The starting design is a nanobody that lies against an archaeal Lrp/AsnC family transcriptional regulator, with its CDR3 loop running along a target strand and its CDR2 loop touching a neighbouring helix. Every structure and outcome described here is a computational prediction, with no experiment behind it.

Target sequence: MITCYVLINVESKHEEQVFKELYALKEVEGIQEVFGQYDIIIKTSAENITTLRKQVIEKIRGVRGVLHSTTLITAEGGR

Starting nanobody: QVQLQESGGGLVQPGGSLRLSCAASGFTVSTFQMGWFRQAPGKEREFVAASGGYGGATNYADSVKGRFTISTDNAKNTVYLQMNSLNSGDTAVYYCAASPFILVNPEDAKRYDYWGQGTQVTVSS

Modelled complex:
Amino acid sequence: MITCYVLINVESKHEEQVFKELYALKEVEGIQEVFGQYDIIIKTSAENITTLRKQVIEKIRGVRGVLHSTTLITAEGGR
Amino acid sequence: QVQLQESGGGLVQPGGSLRLSCAASGFTVSTFQMGWFRQAPGKEREFVAASGGYGGATNYADSVKGRFTISTDNAKNTVYLQMNSLNSGDTAVYYCAASPFILVNPEDAKRYDYWGQGTQVTVSS
Repeated sequence: MITCYVLINVESKHEEQVFKELYALKEVEGIQEVFGQYDIIIKTSAENITTLRKQVIEKIRGVRGVLHSTTLITAEGGR
Repeated sequence: QVQLQESGGGLVQPGGSLRLSCAASGFTVSTFQMGWFRQAPGKEREFVAASGGYGGATNYADSVKGRFTISTDNAKNTVYLQMNSLNSGDTAVYYCAASPFILVNPEDAKRYDYWGQGTQVTVSS
């Protein structure tokens, strides 16, 4: 399992609708609004990077009003 | 450092009441998903209640609905669990838990990042 955080920018006036649709995705483990460069952060896990792209990132980007997404994969390794 | 400190456990008679407290430091409870879990001897840790969900939602395990109430005091940065109509099935160590995320499944203990030490509740006949 790979744990990752997805940082999301949202189109103006779509913030609540995007949040609600992202919250409804089964791939989303946790979600939060944030301030700064990004609008939403998502916590998720996948078996591998291929699954992450196909099952998580594509679904997130498919939500109307998502402008950008950047994925951070945890550097947990043996820590 | 994020810390959670439970208190308020003890020995109580069936039908009695207790209020558990979870004092938080290192974060503001109103911005976190907060949960209460319990573990009886020889059993898996089980969900009791959660607050701070989407839209300010609270959630309760079916076994405690109508008897237990989760609440917060933001001025004291403390989460409470009011437990009424206690019975022997409620005997357990109760744990406070926290996550900085709004959890899609707040009943899943594995989703919480921070845990208190637990407080013992014993309902004796």

Numbering runs sequentially along each chain and follows no antibody scheme. In the binder's CDR3, P100, I102 and V104 make backbone hydrogen bonds with target Q32, I31 and E29, respectively. Binder F101 rests on a largely nonpolar patch, while binder R111 and D113 form salt bridges with target E29 and K43. From CDR2, Y54 leans on the helix. Each candidate makes replacements in the baseline, the best binder so far, and is compared with it.

The first candidate is I102T+L103K+D113Y. Binder I102 sits against target F19, Y23 and I31, L103 grazes target Y23, E29 and G30, and D113 pairs with target K43. The prediction suggests far poorer binding. No reliable pose emerges; losing nonpolar surface and a salt bridge could both matter, but their effects cannot be separated.

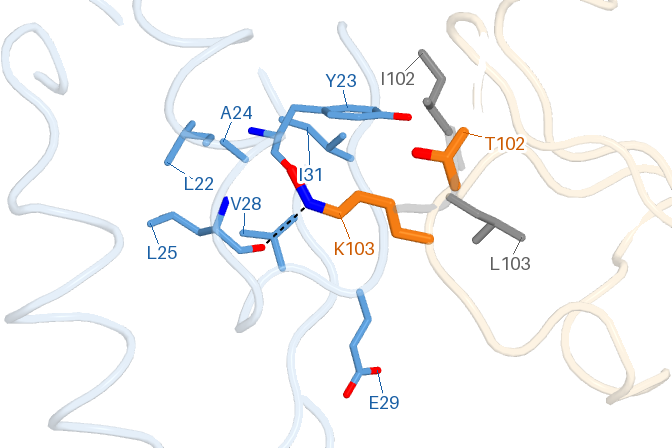
I102T and L103K near target Y23, E29 and I31, with old side chains gray, new ones orange and target residues blue. Only one of the repeated predictions is pictured each time, with dashes for its possible hydrogen bonds; only those that persist from model to model count as bonds in the text.

Y54V+I102E+V104W changes the binder residues that surround target Y23: Y54 also reaches target F19 and K20, I102 target F19 and I31, and V104 target V28. This candidate is expected to fall far short of the baseline. Its placement is uncertain, and a charge in the greasy site at 102 is one possible cause.

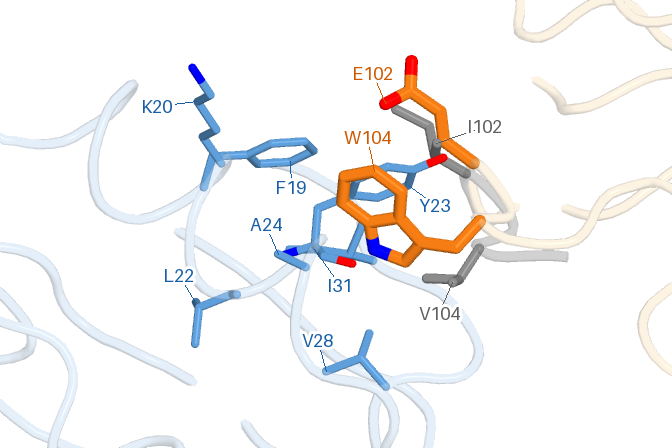
V104W and I102E, laid onto the earlier pose, near target F19, Y23, V28 and I31.

The binder is next altered by Y54H+F101Y+D113Y, touching the helix contact, the salt bridge to target K43 and the ring that covers target Y5, G30, I31, I41 and K43. Its predicted grip loosens greatly. Both rings stay aromatic but become more polar, and without a dependable pose no single replacement can be blamed.

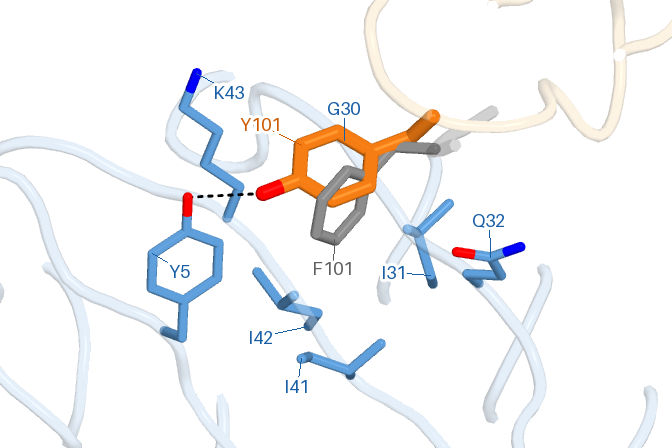
F101Y among target Y5, G30, I31, I41 and K43.

P100F replaces a CDR3 proline whose backbone hydrogen-bonds to target Q32. The computed verdict is improved binding. F100 keeps that bond and lays its ring against Q32, while T31 in the binder's CDR1 gains a backbone hydrogen bond to the same residue. The ring probably covers surface that proline cannot reach. P100F enters the baseline.

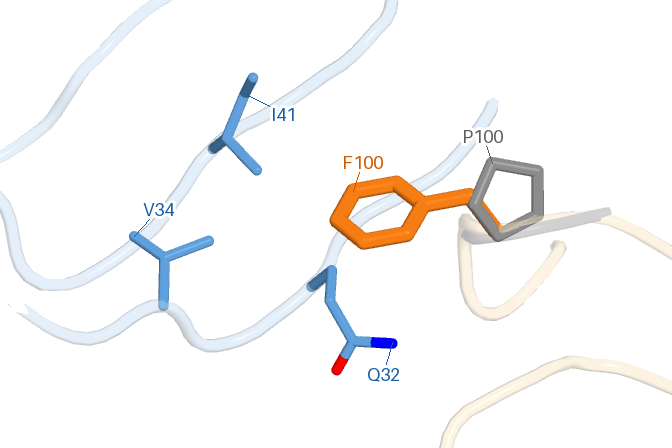
P100F beside target Q32, V34 and I41.

Y54L+G56W+V104R changes both loops. Binder Y54 lies on the helix, G56 has no lasting contact, and V104 touches target Y23, V28 and E29. Compared with the baseline, the candidate shows a gain in predicted affinity. L54 only brushes target E33, but W56 now covers target F19 and Y23. R104 keeps the backbone bond with target E29, rests against K26 and E29, and hydrogen-bonds to the backbone of target Y23, L25 and V28. Arginine plausibly suits the carbonyls exposed where a helix ends, though this candidate cannot apportion credit. All three replacements are carried forward.

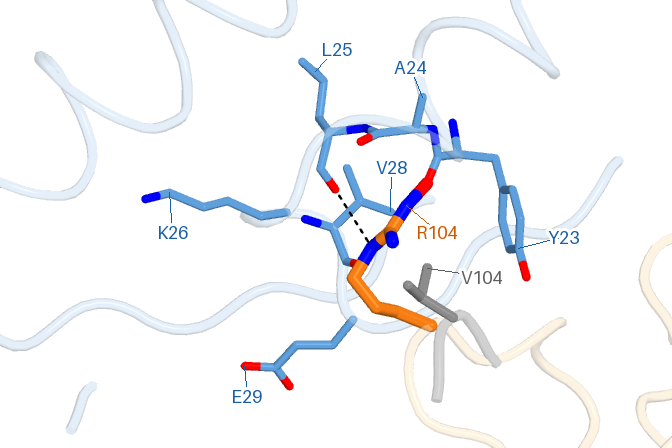
V104R beside target Y23, L25, K26, V28 and E29.

T31S trims the binder residue whose backbone bonds to target Q32. If tested, it should come out about level with the baseline. Serine makes the same bond, so threonine's methyl group seems dispensable. The baseline keeps T31.

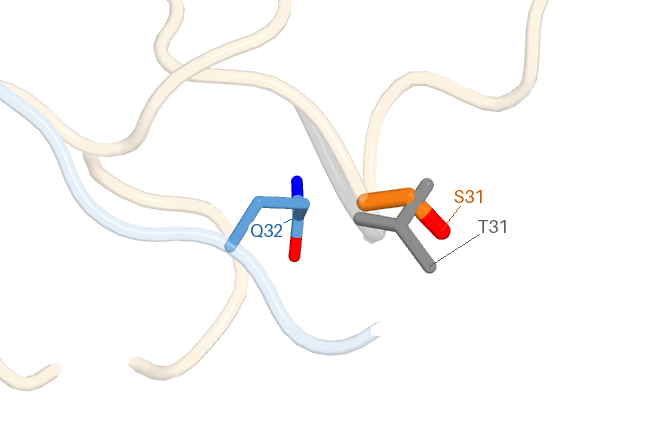
T31S next to target Q32.

L103Q alters a CDR3 residue whose backbone now hydrogen-bonds to target Y23. Modelling suggests poorer binding. Q103 loses the bond and only skims target Y23, E29 and G30. Glutamine has the same backbone atoms, so the effect is probably indirect, perhaps a shift in the loop.

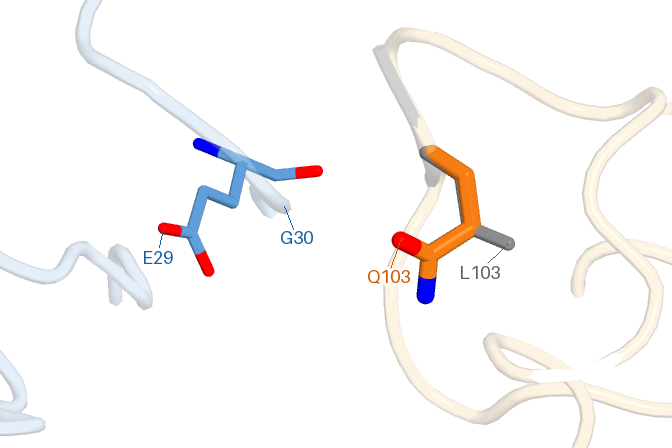
L103Q near target E29 and G30.

In L54I+F100P+R104F, the binder's L54 starts with a faint touch on target E33, F100 lies on target Q32 and I41, and R104 bonds to the helix end. The candidate is expected to bind far less well than the baseline. It finds no trustworthy pose. Restoring proline undoes an earlier gain, and phenylalanine lacks arginine's side-chain donors, so both may contribute.

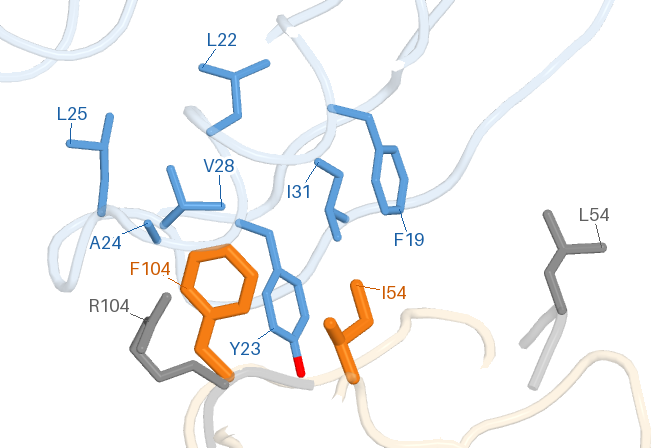
R104F and L54I with target F19, Y23, L25 and V28.

T31S+W56G+F100V shrinks the binder's T31, bonded to target Q32, its W56, on target F19 and Y23, and its F100, on target Q32 and I41. The modelled grip weakens. Both backbone bonds to Q32 survive, but G56 makes no stable contact and V100 loses the ring's packing. Either missing ring could be responsible.

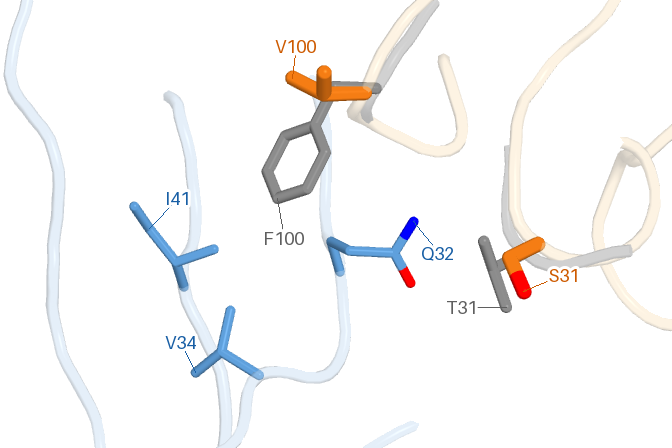
F100V and T31S around target Q32, V34 and I41.

W56G alone removes the binder ring from target F19 and Y23. The predicted verdict is essentially unchanged binding. Binder L54 now settles against target K20 and Y23, apparently compensating. This points to F100V in the previous candidate, although the replacements there may interact, and suggests that the earlier triple's gain does not depend on W56. The baseline retains W56.

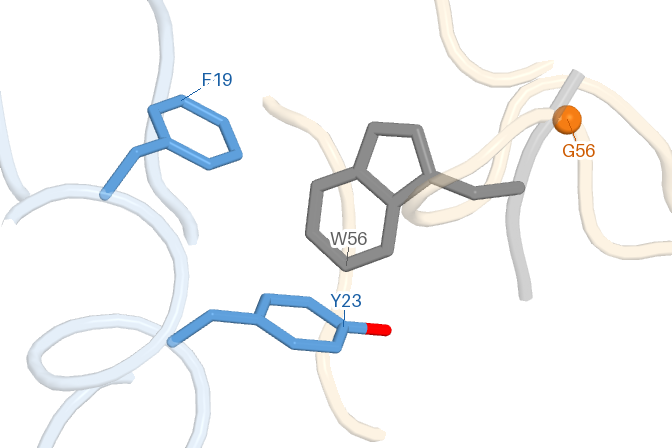
W56G opposite target F19 and Y23.

F101Q+I102W+R104V changes the binder's ring on the strand patch, its isoleucine on target Y23 and I31, and its arginine at the helix end. Relative to the baseline, it shows a large loss of predicted affinity. The complex cannot be placed with confidence; polarity at 101, crowding at 102 and lost hydrogen bonds at 104 are all possible causes.

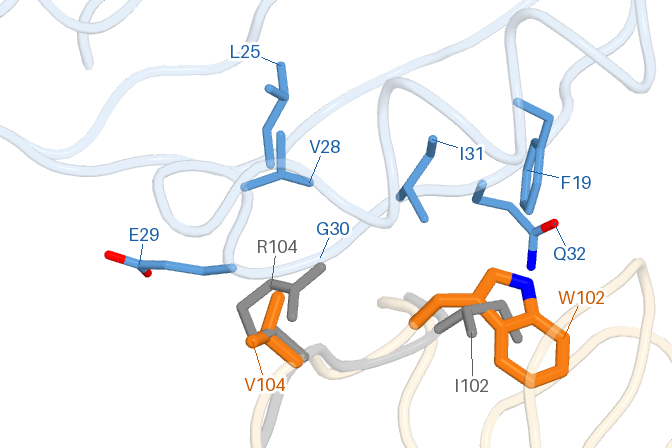
R104V and I102W, laid onto the earlier pose, near target F19, V28, E29 and I31.

F100V+I102F+R104F replaces the binder side chains on target Q32 and I41, on Y23 and I31, and on K26 and E29, respectively. It should finish far behind the baseline in a binding test. No convincing pose results. Every new side chain is nonpolar, so hydrophobicity alone seems insufficient here.

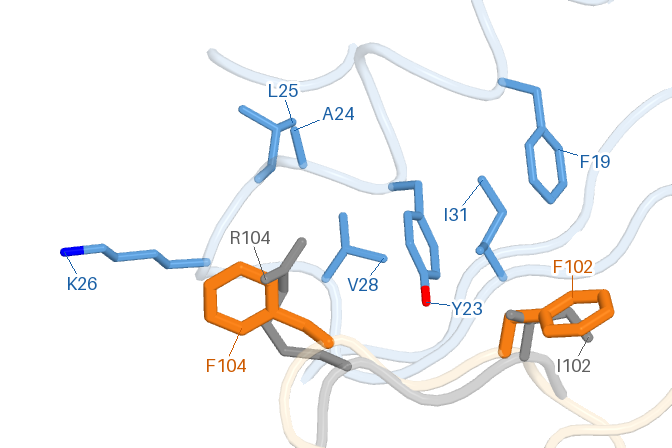
R104F and I102F near target F19, Y23, K26 and I31.

F101K swaps only the binder ring that covers target Y5, G30, I31, I41 and K43. The calculation suggests much poorer binding. No settled pose remains, probably because lysine brings a positive charge onto a largely nonpolar patch beside target K43.

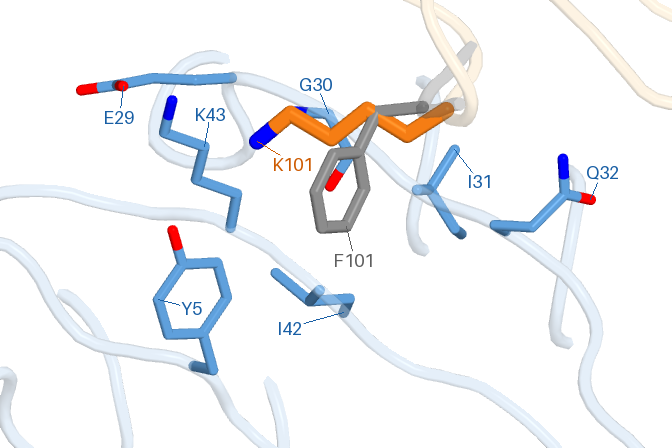
F101K, laid onto the earlier pose, among target Y5, G30, I31 and K43.

F101L puts leucine in place of that same ring. The candidate is expected to roughly equal the baseline. L101 holds target G30, I31 and K43 while giving up Y5 and I41, which suggests that the centre of the patch matters most and that aromaticity is optional. F101 stays.

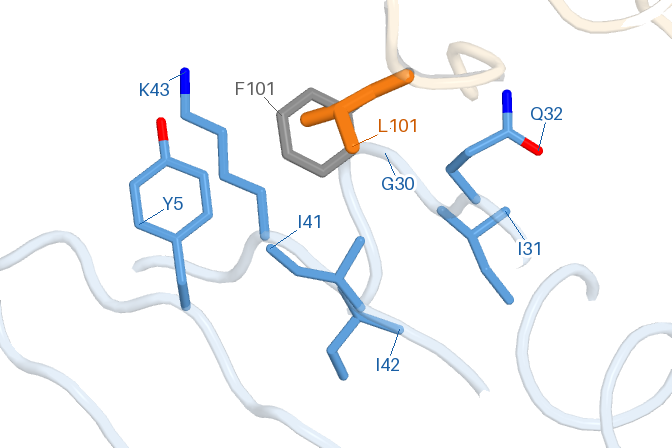
F101L among target Y5, G30, I31, I41 and K43.

The binder is then altered by A57Y+F100L+F101I. Its A57 grazes target Y23, while F100 and F101 cover the strand surface around target I31, Q32 and I41. The computed grip becomes much looser. With no reliable pose, the cost of removing both rings cannot be separated from that of adding bulk in CDR2.

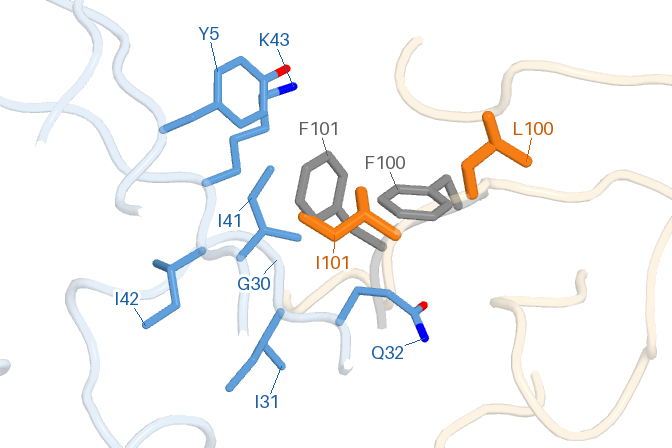
F101I and F100L near target I31, Q32, I41 and K43.

G55W replaces a CDR2 glycine that has no consistent contact with the target. The modelled verdict is stronger binding. W55 spreads across target E15, E16, F19 and K20 on the helix and reaches E33. Its broad ring probably buries both F19 and the carbon stems of the charged residues. G55W joins the baseline.

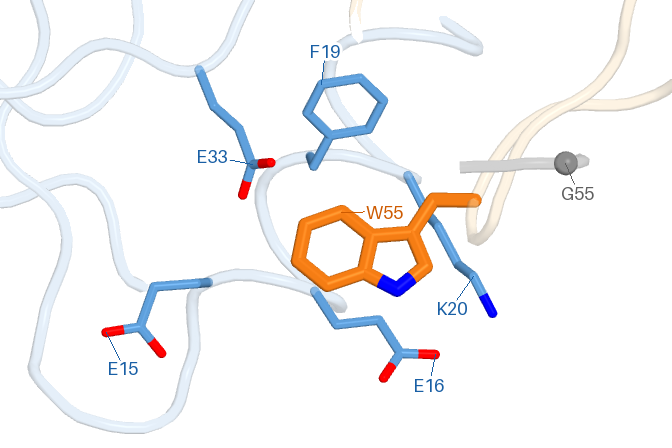
G55W, with the old binder laid onto the new pose, against target E15, E16, F19, K20 and E33.

I102L moves a branch in the binder side chain that touches target Y23 and I31. Against the baseline, it shows a steep drop in predicted affinity. L102 keeps the backbone bond with I31 but loses the packing. CDR2 changes too: L54 gains target F19, W56 loses it, and W55 leaves target E15 and E33. Isoleucine's exact shape appears to help seat both loops.

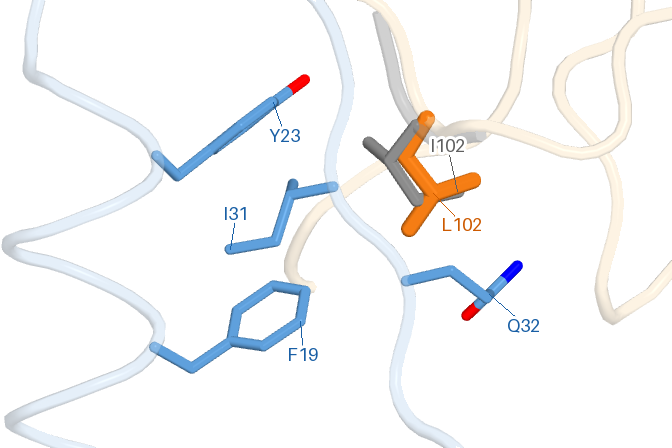
I102L beside target F19, Y23, I31 and Q32.

T31A+F101P+L103G changes the binder's ring on the strand patch and the residues whose backbones bond to target Q32 and Y23. If tested, it should trail the baseline by a wide margin. Its pose is unresolved. Proline and glycine could both disturb the extended CDR3 backbone, though neither is isolated.

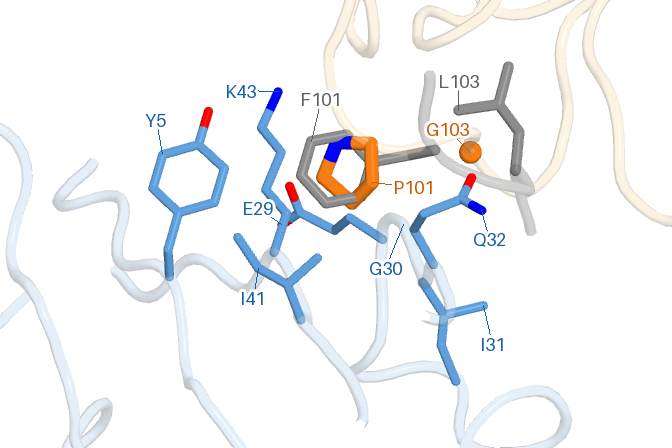
F101P and L103G near target Y5, E29, G30, I31 and K43.

F101V shortens the binder side chain on target Y5, G30, I31, I41 and K43. The prediction points to far weaker binding. V101 touches target G30, I31, Q32 and K43, and binder D113 regains a salt bridge with K43. However, binder W55, I102 and R104 lose their packing against target E15, I31 and K26, respectively. Since leucine is tolerated, valine may be too short, or branch too near the backbone, to hold the loop in place.

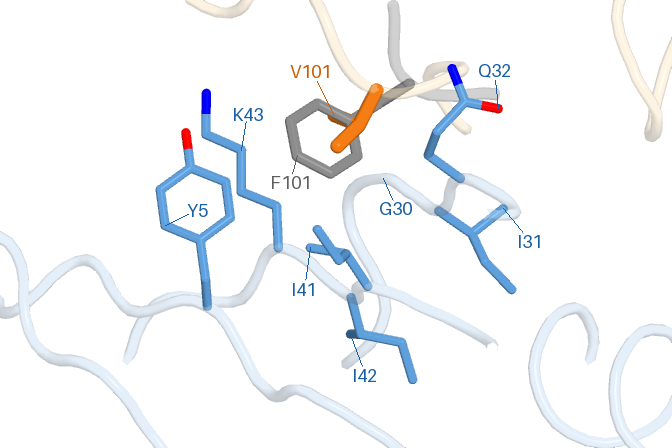
F101V among target Y5, G30, I31, Q32 and K43.

The best design carries Y54L+G55W+G56W+P100F+V104R. It is predicted to bind far better than the start, with a confidently modelled interface.

Final nanobody: QVQLQESGGGLVQPGGSLRLSCAASGFTVSTFQMGWFRQAPGKEREFVAASGGLWWATNYADSVKGRFTISTDNAKNTVYLQMNSLNSGDTAVYYCAASFFILRNPEDAKRYDYWGQGTQVTVSS

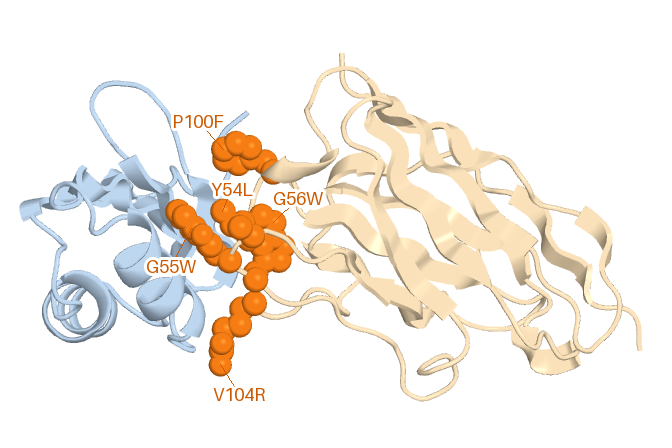
The whole final complex, with the target pale blue, the binder pale orange and side chains that differ from the start as orange spheres.

For this target, the predictions favor a CDR3 that hydrogen-bonds through its backbone to target E29, I31 and Q32 and carries well-fitted nonpolar side chains. The binder does best with phenylalanine at 100 over target Q32 and I41, phenylalanine or leucine at 101 over the patch around G30, isoleucine at 102 against Y23 and I31, and leucine at 103. Arginine at 104, which in the final design bonds to the backbone of target Y23 and A24, looks well suited, though it is never assessed alone. Binder R111 keeps its salt bridge with target E29.

In CDR2, the predictions favor tryptophan at 55 on the helix face around target F19. Binder positions 31 and 56 seem more forgiving, at least before W55 is added. The replacements to avoid are lysine or valine at 101, leucine at 102 and glutamine at 103, and every candidate that changes several CDR3 residues together is predicted to fare far worse.